# Design review: a minibinder against a DUF3211 protein from Sulfolobaceae

The surface this binder covers is a stretch of β-sheet, with neighboring loops and the start of a helix, on a DUF3211 domain-containing protein from Sulfolobaceae. The binder is a 92-residue minibinder. All structures and changes in binding described here were predicted by computation, and none was measured.

Target sequence: MSEVLNYTLQEIQEGKYKIETDEENLELILHPVLLKVFKKDDKYSFVVQNIISVNTDKPRFGPLCSSNTLNSRPAKIRKIEVLNEPKIVLKIDEKIFNIIIKVTNISIYPDYRDSFGSPCVMVSTVVLY

Starting binder: NLVVVAVGVVDDDDDDGLHNRMAEITIKDGDEIKHLKIYLFSVDDDDDDDDEKLLNIIRTFLRDYAKKRGIPFSEKIIREIRARIDAADALQ

Modelled complex:
Amino acid sequence: MSEVLNYTLQEIQEGKYKIETDEENLELILHPVLLKVFKKDDKYSFVVQNIISVNTDKPRFGPLCSSNTLNSRPAKIRKIEVLNEPKIVLKIDEKIFNIIIKVTNISIYPDYRDSFGSPCVMVSTVVLY
Amino acid sequence: NLVVVAVGVVDDDDDDGLHNRMAEITIKDGDEIKHLKIYLFSVDDDDDDDDEKLLNIIRTFLRDYAKKRGIPFSEKIIREIRARIDAADALQ
């Protein structure tokens, strides 16, 4: 039996990354959003949705991001500089939880562009606590 | 004050029949413009549930953002975002 828990959000730190590719340089900001906390059999589960912001030094327009984006050629990433790690700090009853959102993959699809002229970016994460 | 500037939503089915939704939201915080992207990968076919999931993500983010910035948060901004999502859905 799972139980939805109340919590007090104490801190949210966005992730910030500078990414150099063979075609353009990006700034990626990852905003973790904690939607829900569950507890089942003394195990905690955290439902986190990420929101991203992408800026490019070479804005240009193209087809909008879609499922076809994943079939297109990814950019070659030359360097990723981590300026901030994403994290969430919350309190449940008397316990403090420091939740790390670990980025496991960044894929950049320069043939597809968002409405602001940045390339489509897909980010995979895992939640660690 | 937080103001909604633009909302864009794109629905797409991939080759496996999975329904994907992408949202781009532009908000104004004083003189600053923020461009936010949300990707939802889903297998459901109920558009109303997908809209509520999207709105809940946006609401939670904006509430957290407003608290961190020390500015007021109102459900009025969420109602405006919902109206724009509904309008975008009608065009598709």
């Amino acid at each position: 039996m799972s139980e939805v828990l109340n919590y007090t959000l104490q801190e949210i730190q966005e992730g910030k990354y500078k990414i150099e590719t063979d075609e353009e340089n990006l700034e990626l900001i990852l905003h973790p959003v904690l939607l829900k906390v569950f507890k089942k059999d003394d195990k905690y589960s955290f439902v986190v949705q990420n929101i991203i912001s992408v800026n490019t030094d070479k804005p240009r327009f193209g087809p909008l991001c879609s499922s076809n984006t994943l079939n297109s050629r990814p950019a070659k990433i030359r360097k990723i500089e981590v300026l901030n790690e994403p994290k969430i700090v919350l309190k449940i009853d008397e316990k403090i939880f420091n939740i790390i959102i670990k980025v496991t993959n960044i894929s950049i699809y320069p043939d597809y562009r968002d409405s602001f002229g940045s390339p489509c970016v897909m980010v995979s994460t895992v939640v660690l606590y | 004050n937080l103001v909604v500037v633009a909302v864009g939503v794109v629905d797409d089915d991939d080759d496996d029949g999975l329904h994907n939704r992408m949202a781009e939201i532009t908000i104004k915080d004083g003189d600053e413009i923020k461009h936010l992207k949300i990707y939802l990968f889903s297998v459901d076919d109920d558009d109303d549930d997908d809209d509520e999931k999207l709105l809940n993500i946006i609401r939670t983010f904006l509430r957290d953002y407003a608290k961190k910035r020390g500015i007021p948060f109102s459900e009025k901004i969420i109602r405006e975002i919902r109206a724009r999502i509904d309008a975008a859905d009608a065009l598709q």

In the starting model, the binder's third strand paired with the target backbone at I52 and S53. Its first helix lay across target H31, V33, L35 and I51, reaching as far as I12. Its first and second strands met target C65 to S67 and the loop from D114 to F116. Each round was built on the best design so far and compared with it. Mutations always refer to the binder.

## The C65 to S67 segment and the sheet beside it

In round 1, predicted engagement of the target by the D12S+Y39F variant waned. D12, on the first strand, had hydrogen-bonded to the backbone and side chain of target S67, and the shorter serine kept only the backbone bond. On the third strand, F39 rested against target M122 as the tyrosine had. The missing bond was a plausible cause, but the loss of the tyrosine hydroxyl could also have mattered. The starting design was kept.

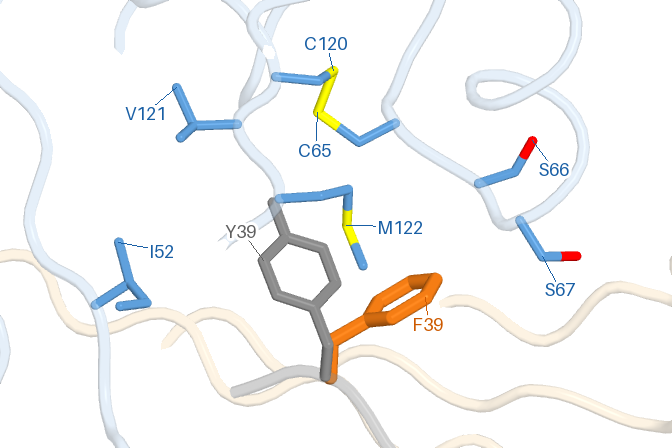
Y39F near target I52, C65 and M122, with the old side chain in gray, the new one in orange and target residues in blue. Only one of the repeated predictions is pictured each time, with dashes for its possible hydrogen bonds; a bond that most other predictions lack is treated as absent in the text.

In round 2, M22G+I38A was predicted to be very unfavorable for binding. M22, on the second strand, had covered target C65 and S66, whereas glycine made no lasting contact. A38 still touched target I51, and binder Y39 lost its contact with M122. Both mutations removed nonpolar bulk, and glycine also tends to loosen a strand, so either could have been responsible.

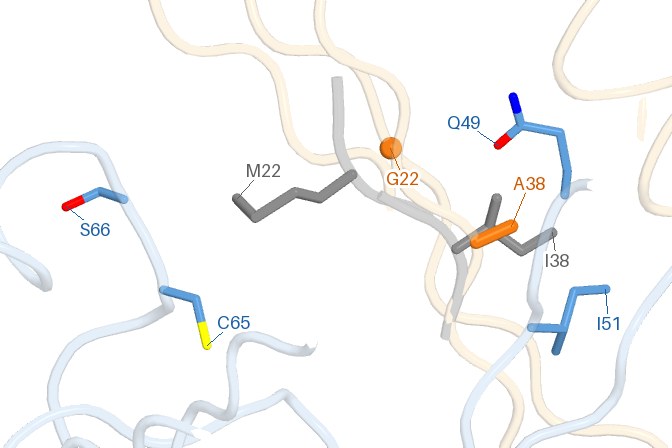
M22G and I38A with target Q49, I51, C65 and S66.

Round 3 looked at L36F, and the prediction was enhanced binding. The leucine, on the third strand, had touched only target I51. Phenylalanine kept that contact and reached H31 as well, suggesting that a broad, flat ring covered this part of the sheet more fully. L36F was carried forward.

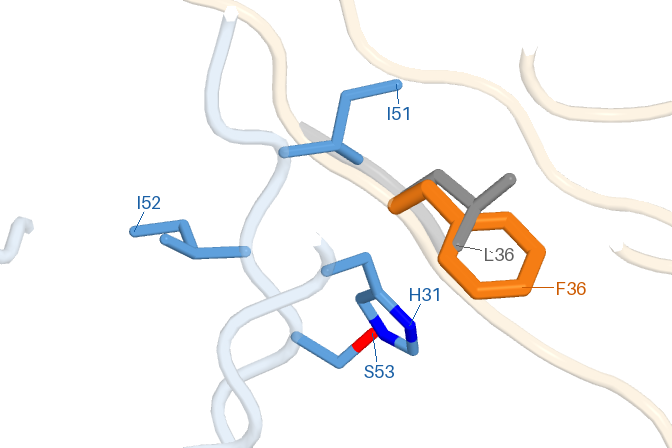
L36F with target H31, I51, I52 and S53.

## The paired strand and the D114 to F116 loop

With H35K, in round 4, the target was expected to be held much more weakly. Binder H35 had lain against target F116 while its backbone hydrogen-bonded to S53. The lysine variant could not be placed reliably on the target, so there were no new contacts to read. A flexible, charged chain may have been a poor substitute for a ring beside F116.

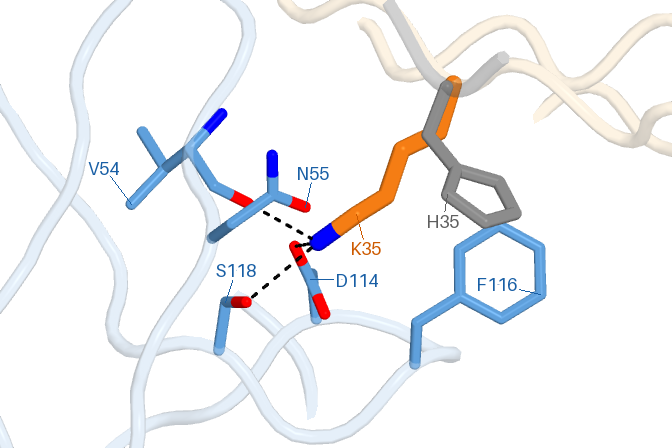
H35K with target V54, N55, D114 and F116.

In round 5, Y39V sharply lowered the computed affinity. In the best design so far, Y39 touched target I52 and M122 and made a backbone hydrogen bond to Q49. Valine preserved the bond but reached neither nonpolar side chain. Binder D12 settled against S67 without making up the difference. Although valine suits a β-strand, it was apparently too short for this site.

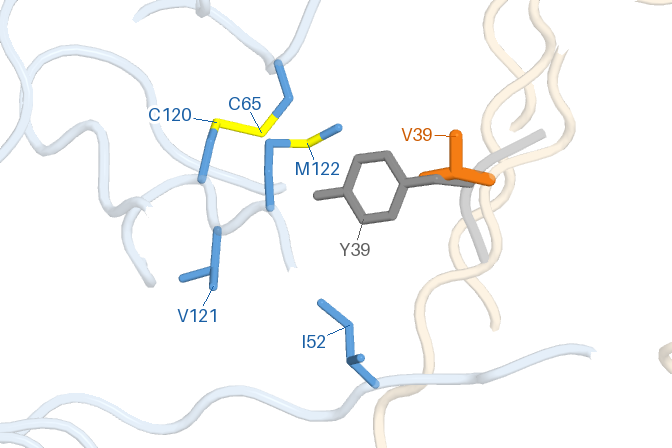
Y39V with target I52, C65, V121 and M122.

In round 6, modelled engagement by the E24P variant fell steeply. E24, on the second strand, had leaned on target S115 and hydrogen-bonded to its backbone and side chain, despite sitting near the like charge of D114. The proline variant gave no dependable model of the complex. Proline cannot reproduce the glutamate's hydrogen bonds and also disrupts strands, and either effect could explain the result.

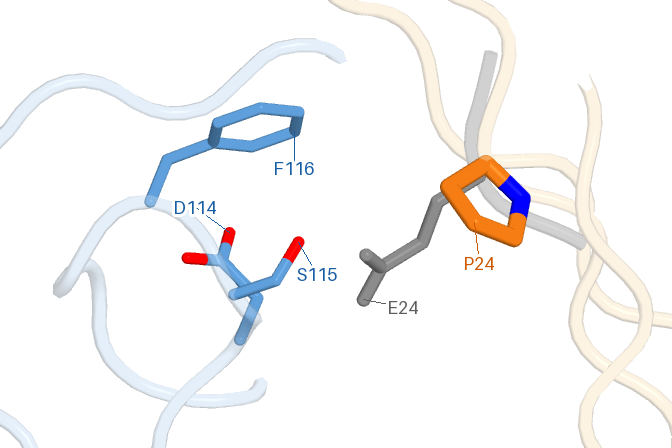
E24P with target D114, S115 and F116.

In round 7, H35I+K37R was computed to be unfavorable for binding. I35 kept the histidine's contacts with target S53 and F116. R37 retained the lysine's backbone pairing with I52, its contacts with I52 and V54 and its salt bridge to D114, and added a hydrogen bond to the P119 backbone.

Elsewhere, binder K68 gained a salt bridge to target E14 and D12 moved against S67, but binder Y39 and I57 lost contact with I52 and I51, respectively. The nonpolar losses may have outweighed the polar gains, though neither mutation could be singled out.

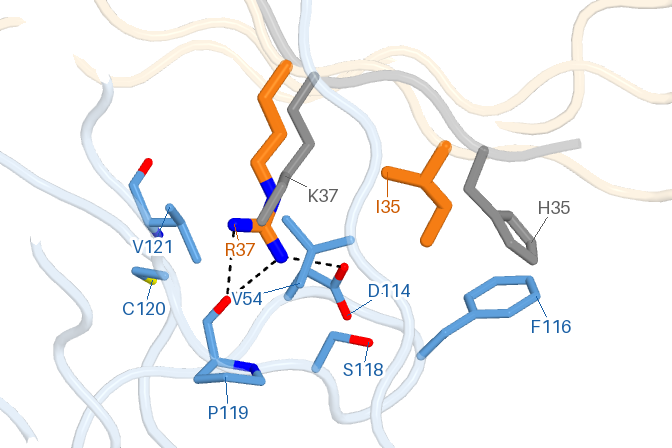
H35I and K37R with target V54, D114, F116 and P119.

## The hydrophobic face of the sheet

Round 8 tested F61W, and the prediction was greatly reduced binding. Tryptophan touched the same target residues as the phenylalanine on the first helix: H31, V33 and I51. The changes appeared farther away. Binder D12 lost its hydrogen bonds to S67 and merely rested against it, and M22 left S66. Binder V10 gained contact with S66, and K37 bonded to the P119 backbone. The larger ring may have shifted the whole binder, disturbing a distant part of the interface.

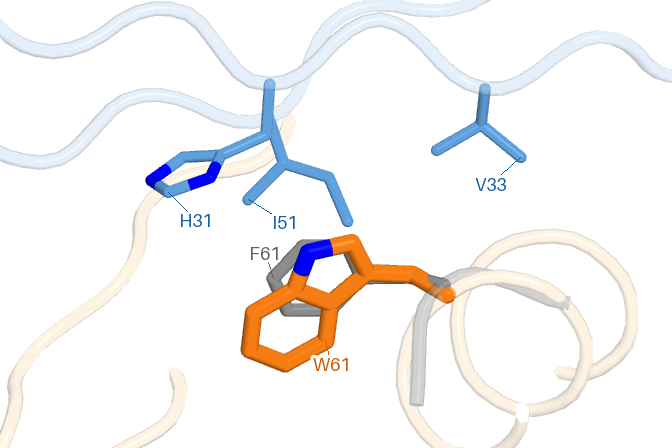
F61W with target H31, V33 and I51.

## The strand edge near I52 and D114

With D15Q+K37S, in round 9, the target was expected to be held more tightly. Position 15, in a loop, only grazed target N71 before and after. S37 kept the backbone pairing with I52 but gave up the lysine's side-chain contacts with I52, V54 and D114, including the salt bridge. Meanwhile, binder N20 formed a hydrogen bond to S67, and D12 rested against that residue.

The salt bridge was evidently dispensable. A smaller residue may have let the binder sit better against S67, but removing the charge at position 15 could also have helped. Both mutations were carried forward.

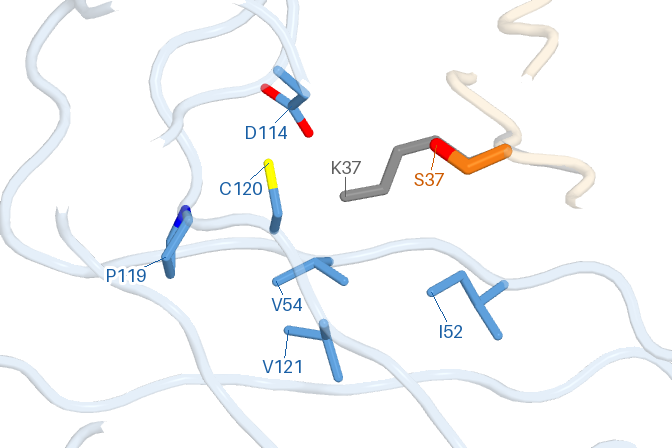
K37S with target I52, V54, D114 and P119.

In round 10, T26F lowered the predicted affinity. Threonine, on the second strand, had touched target F116, and phenylalanine extended that contact to S115. Binder E24 also pressed against S115 and now lay close to the negative charge of D114. Repulsion may have offset the added surface, although the contacts did not settle the cause.

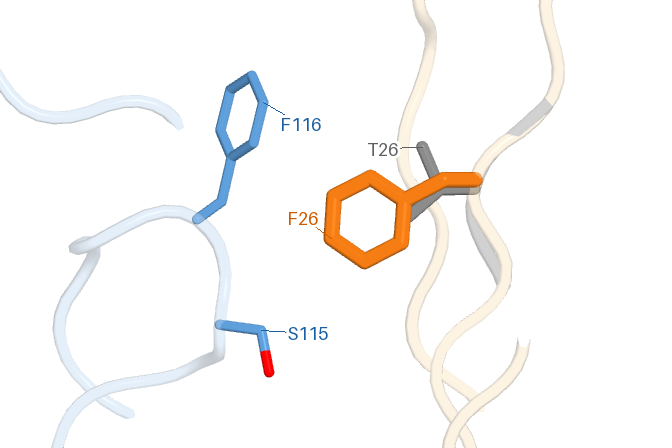
T26F with target S115 and F116.

In round 11, predicted engagement by the S37Y variant dropped markedly. Tyrosine kept the backbone pairing with target I52 and added side-chain contact there. However, binder N20 lost its hydrogen bond to S67, and E24 traded its packing against D114 for an unfavorable approach of like charges. Together with the lysine, arginine and serine variants, this suggested that bulk at position 37 interfered with the fit nearby.

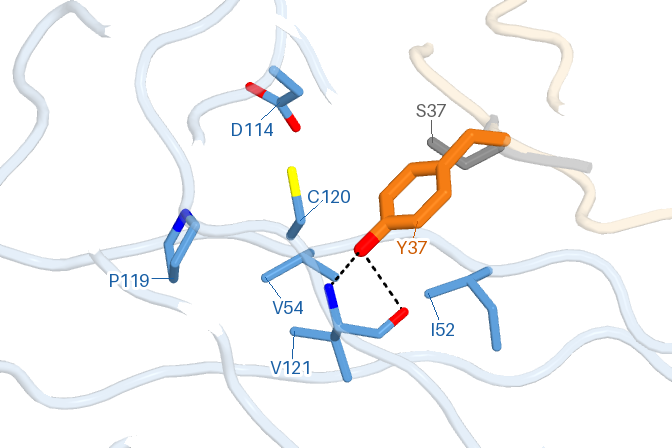
S37Y with target I52, V54, D114 and P119.

## From H31 across the sheet to S67

In round 12, F36I was predicted to be highly unfavorable for binding. F36 had spanned target H31 and I51, and with isoleucine no trustworthy bound arrangement emerged. Since leucine had supported a complex earlier, hydrophobicity alone did not seem sufficient. Isoleucine branches close to the backbone and may have had the wrong shape for this spot.

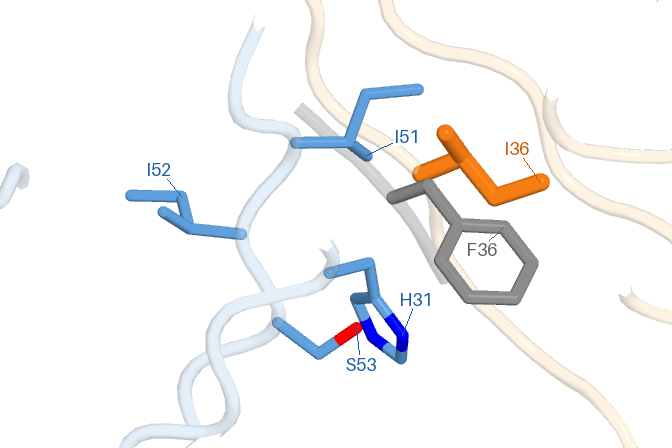
F36I, laid onto the earlier design's pose, with target H31, I51, I52 and S53.

Round 13 examined M22F+E24I, and the prediction was a large reduction in binding. M22 had rested on target S66 and S67, while E24 touched D114 and hydrogen-bonded to S115. The variant's position on the target was too uncertain to interpret. Isoleucine could not supply the glutamate's hydrogen bonds, but this round alone could not separate that loss from the effect of a ring at position 22.

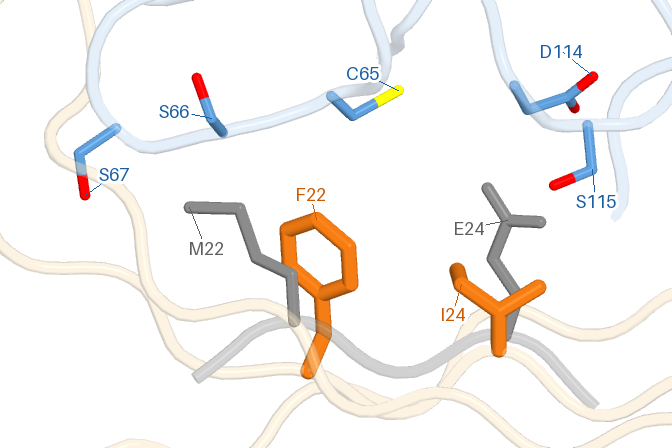
M22F and E24I, laid onto the earlier design's pose, with target C65, S66, S67, D114 and S115.

With D12Q, in round 14, the target was expected to be held more weakly. Glutamine hydrogen-bonded to target S66 and S67 and still rested against S67, but lost the aspartate's bond to the S67 backbone. Binder F41 gained contact with M122, while E24 moved against S115 and near the charge of D114. Aspartate often accepts hydrogen bonds from backbone amides at the start of a helix, where S67 sits, and the longer, neutral glutamine probably did this less well.

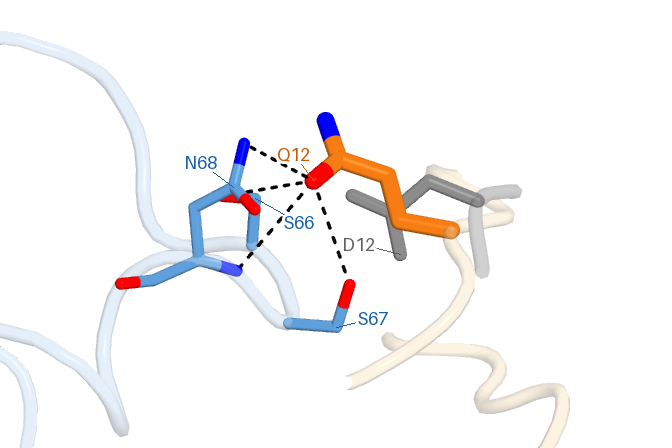
D12Q with target S66, S67 and N68.

In round 15, Y39R lowered the computed affinity. Arginine kept the backbone bond to target Q49 and the contact with M122 but lost I52, and binder N20 no longer bonded to S67. The penalty was milder than with valine in an earlier background. This fitted the idea that a long side chain could recover part of the tyrosine's packing.

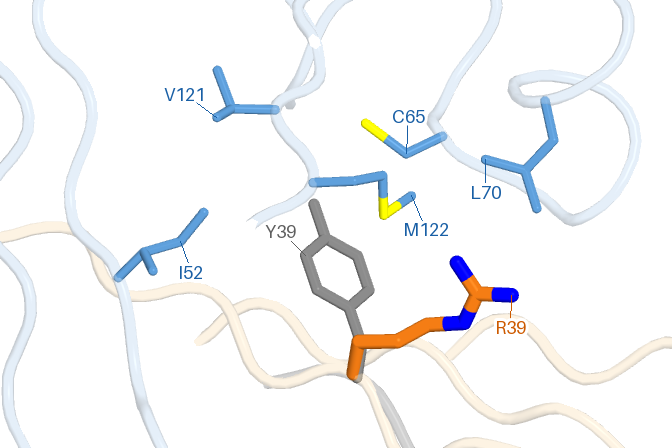
Y39R with target I52, C65, L70 and M122.

In round 16, modelled engagement by the F36D variant declined severely. The ring that had covered target H31 and I51 was gone, and the complex could not be modelled with confidence. Aspartate was probably too short, and its charge would be costly to bury against I51.

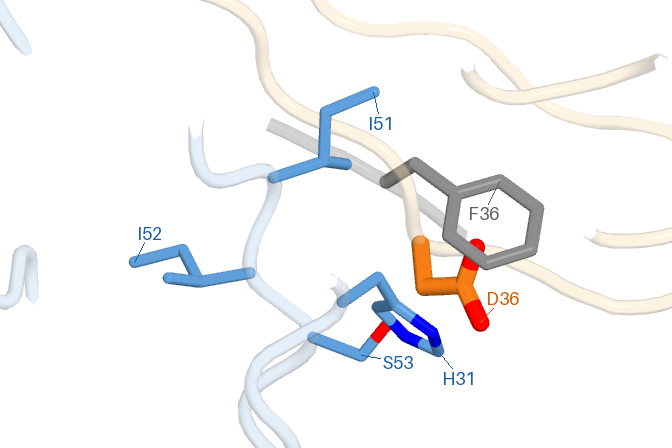
F36D, laid onto the earlier design's pose, with target H31, I51, I52 and S53.

In round 17, M22F on its own was predicted to be favorable for binding. Phenylalanine kept the methionine's contacts with target S66 and S67 and added C65 and M122, while binder V10 came to rest on S66. The ring appeared to bridge this segment and the adjacent sheet. Because the background was the same as in round 13, the result pointed to E24I, alone or in combination, as the cause of that loss. M22F was carried forward.

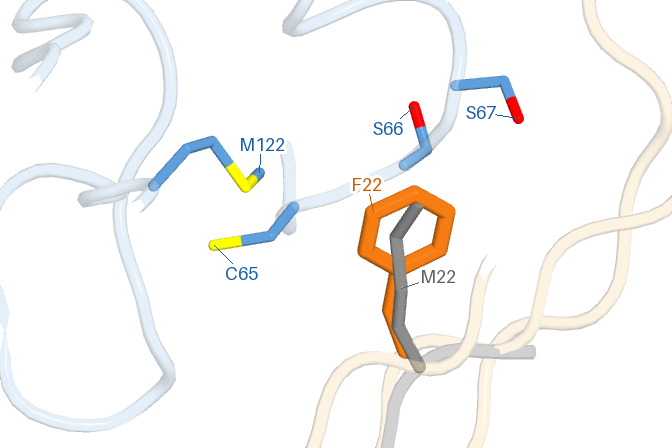
M22F with target C65, S66, S67 and M122.

## The whole interface

The best design overall carried D15Q+M22F+L36F+K37S. It was predicted to bind far better than the starting design, and its interface was modelled with confidence.

Final binder: NLVVVAVGVVDDDDQDGLHNRFAEITIKDGDEIKHFSIYLFSVDDDDDDDDEKLLNIIRTFLRDYAKKRGIPFSEKIIREIRARIDAADALQ

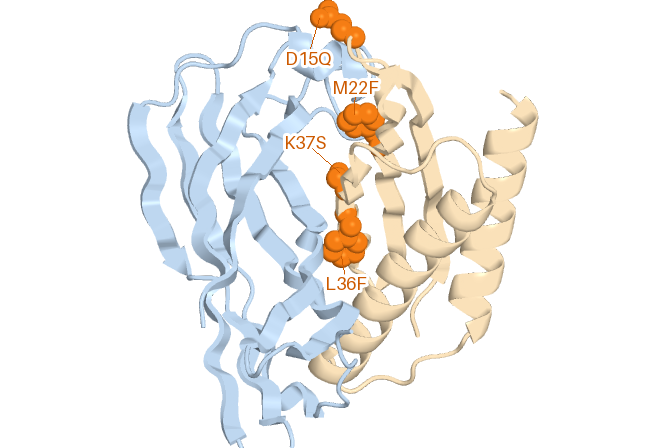
The final complex, with the target in pale blue, the binder in pale orange and the side chains that differ from the start as orange spheres.

## What this target wants from a binder

The predictions favored a strand paired with target I52 and S53, with aromatic side chains covering the nonpolar surfaces around it. These were binder F36 over H31 and I51, F22 across C65 to S67 and M122, and Y39 beside C65 and M122. On the helix, F61 was preferred to tryptophan over H31, V33 and I51. Binder I57 and T60 completed that cover but were never varied.

At the polar edges, the predictions favored aspartate at binder position 12 for target S67 and glutamate at position 24 for S115. Beside target F116, they favored keeping H35 and the small T26. Serine suited position 37, where backbone pairing persisted without a salt bridge, although its benefit was never separated from that of D15Q.

The changes to avoid, on these predictions, were isoleucine or aspartate at 36, valine or arginine at 39, lysine at 35, proline or probably isoleucine at 24, and bulky rings at 26 and 37. Added contacts were no guarantee of better predicted binding, especially when the binder also lost hydrogen bonds to target S67 or brought E24 near the charge of D114.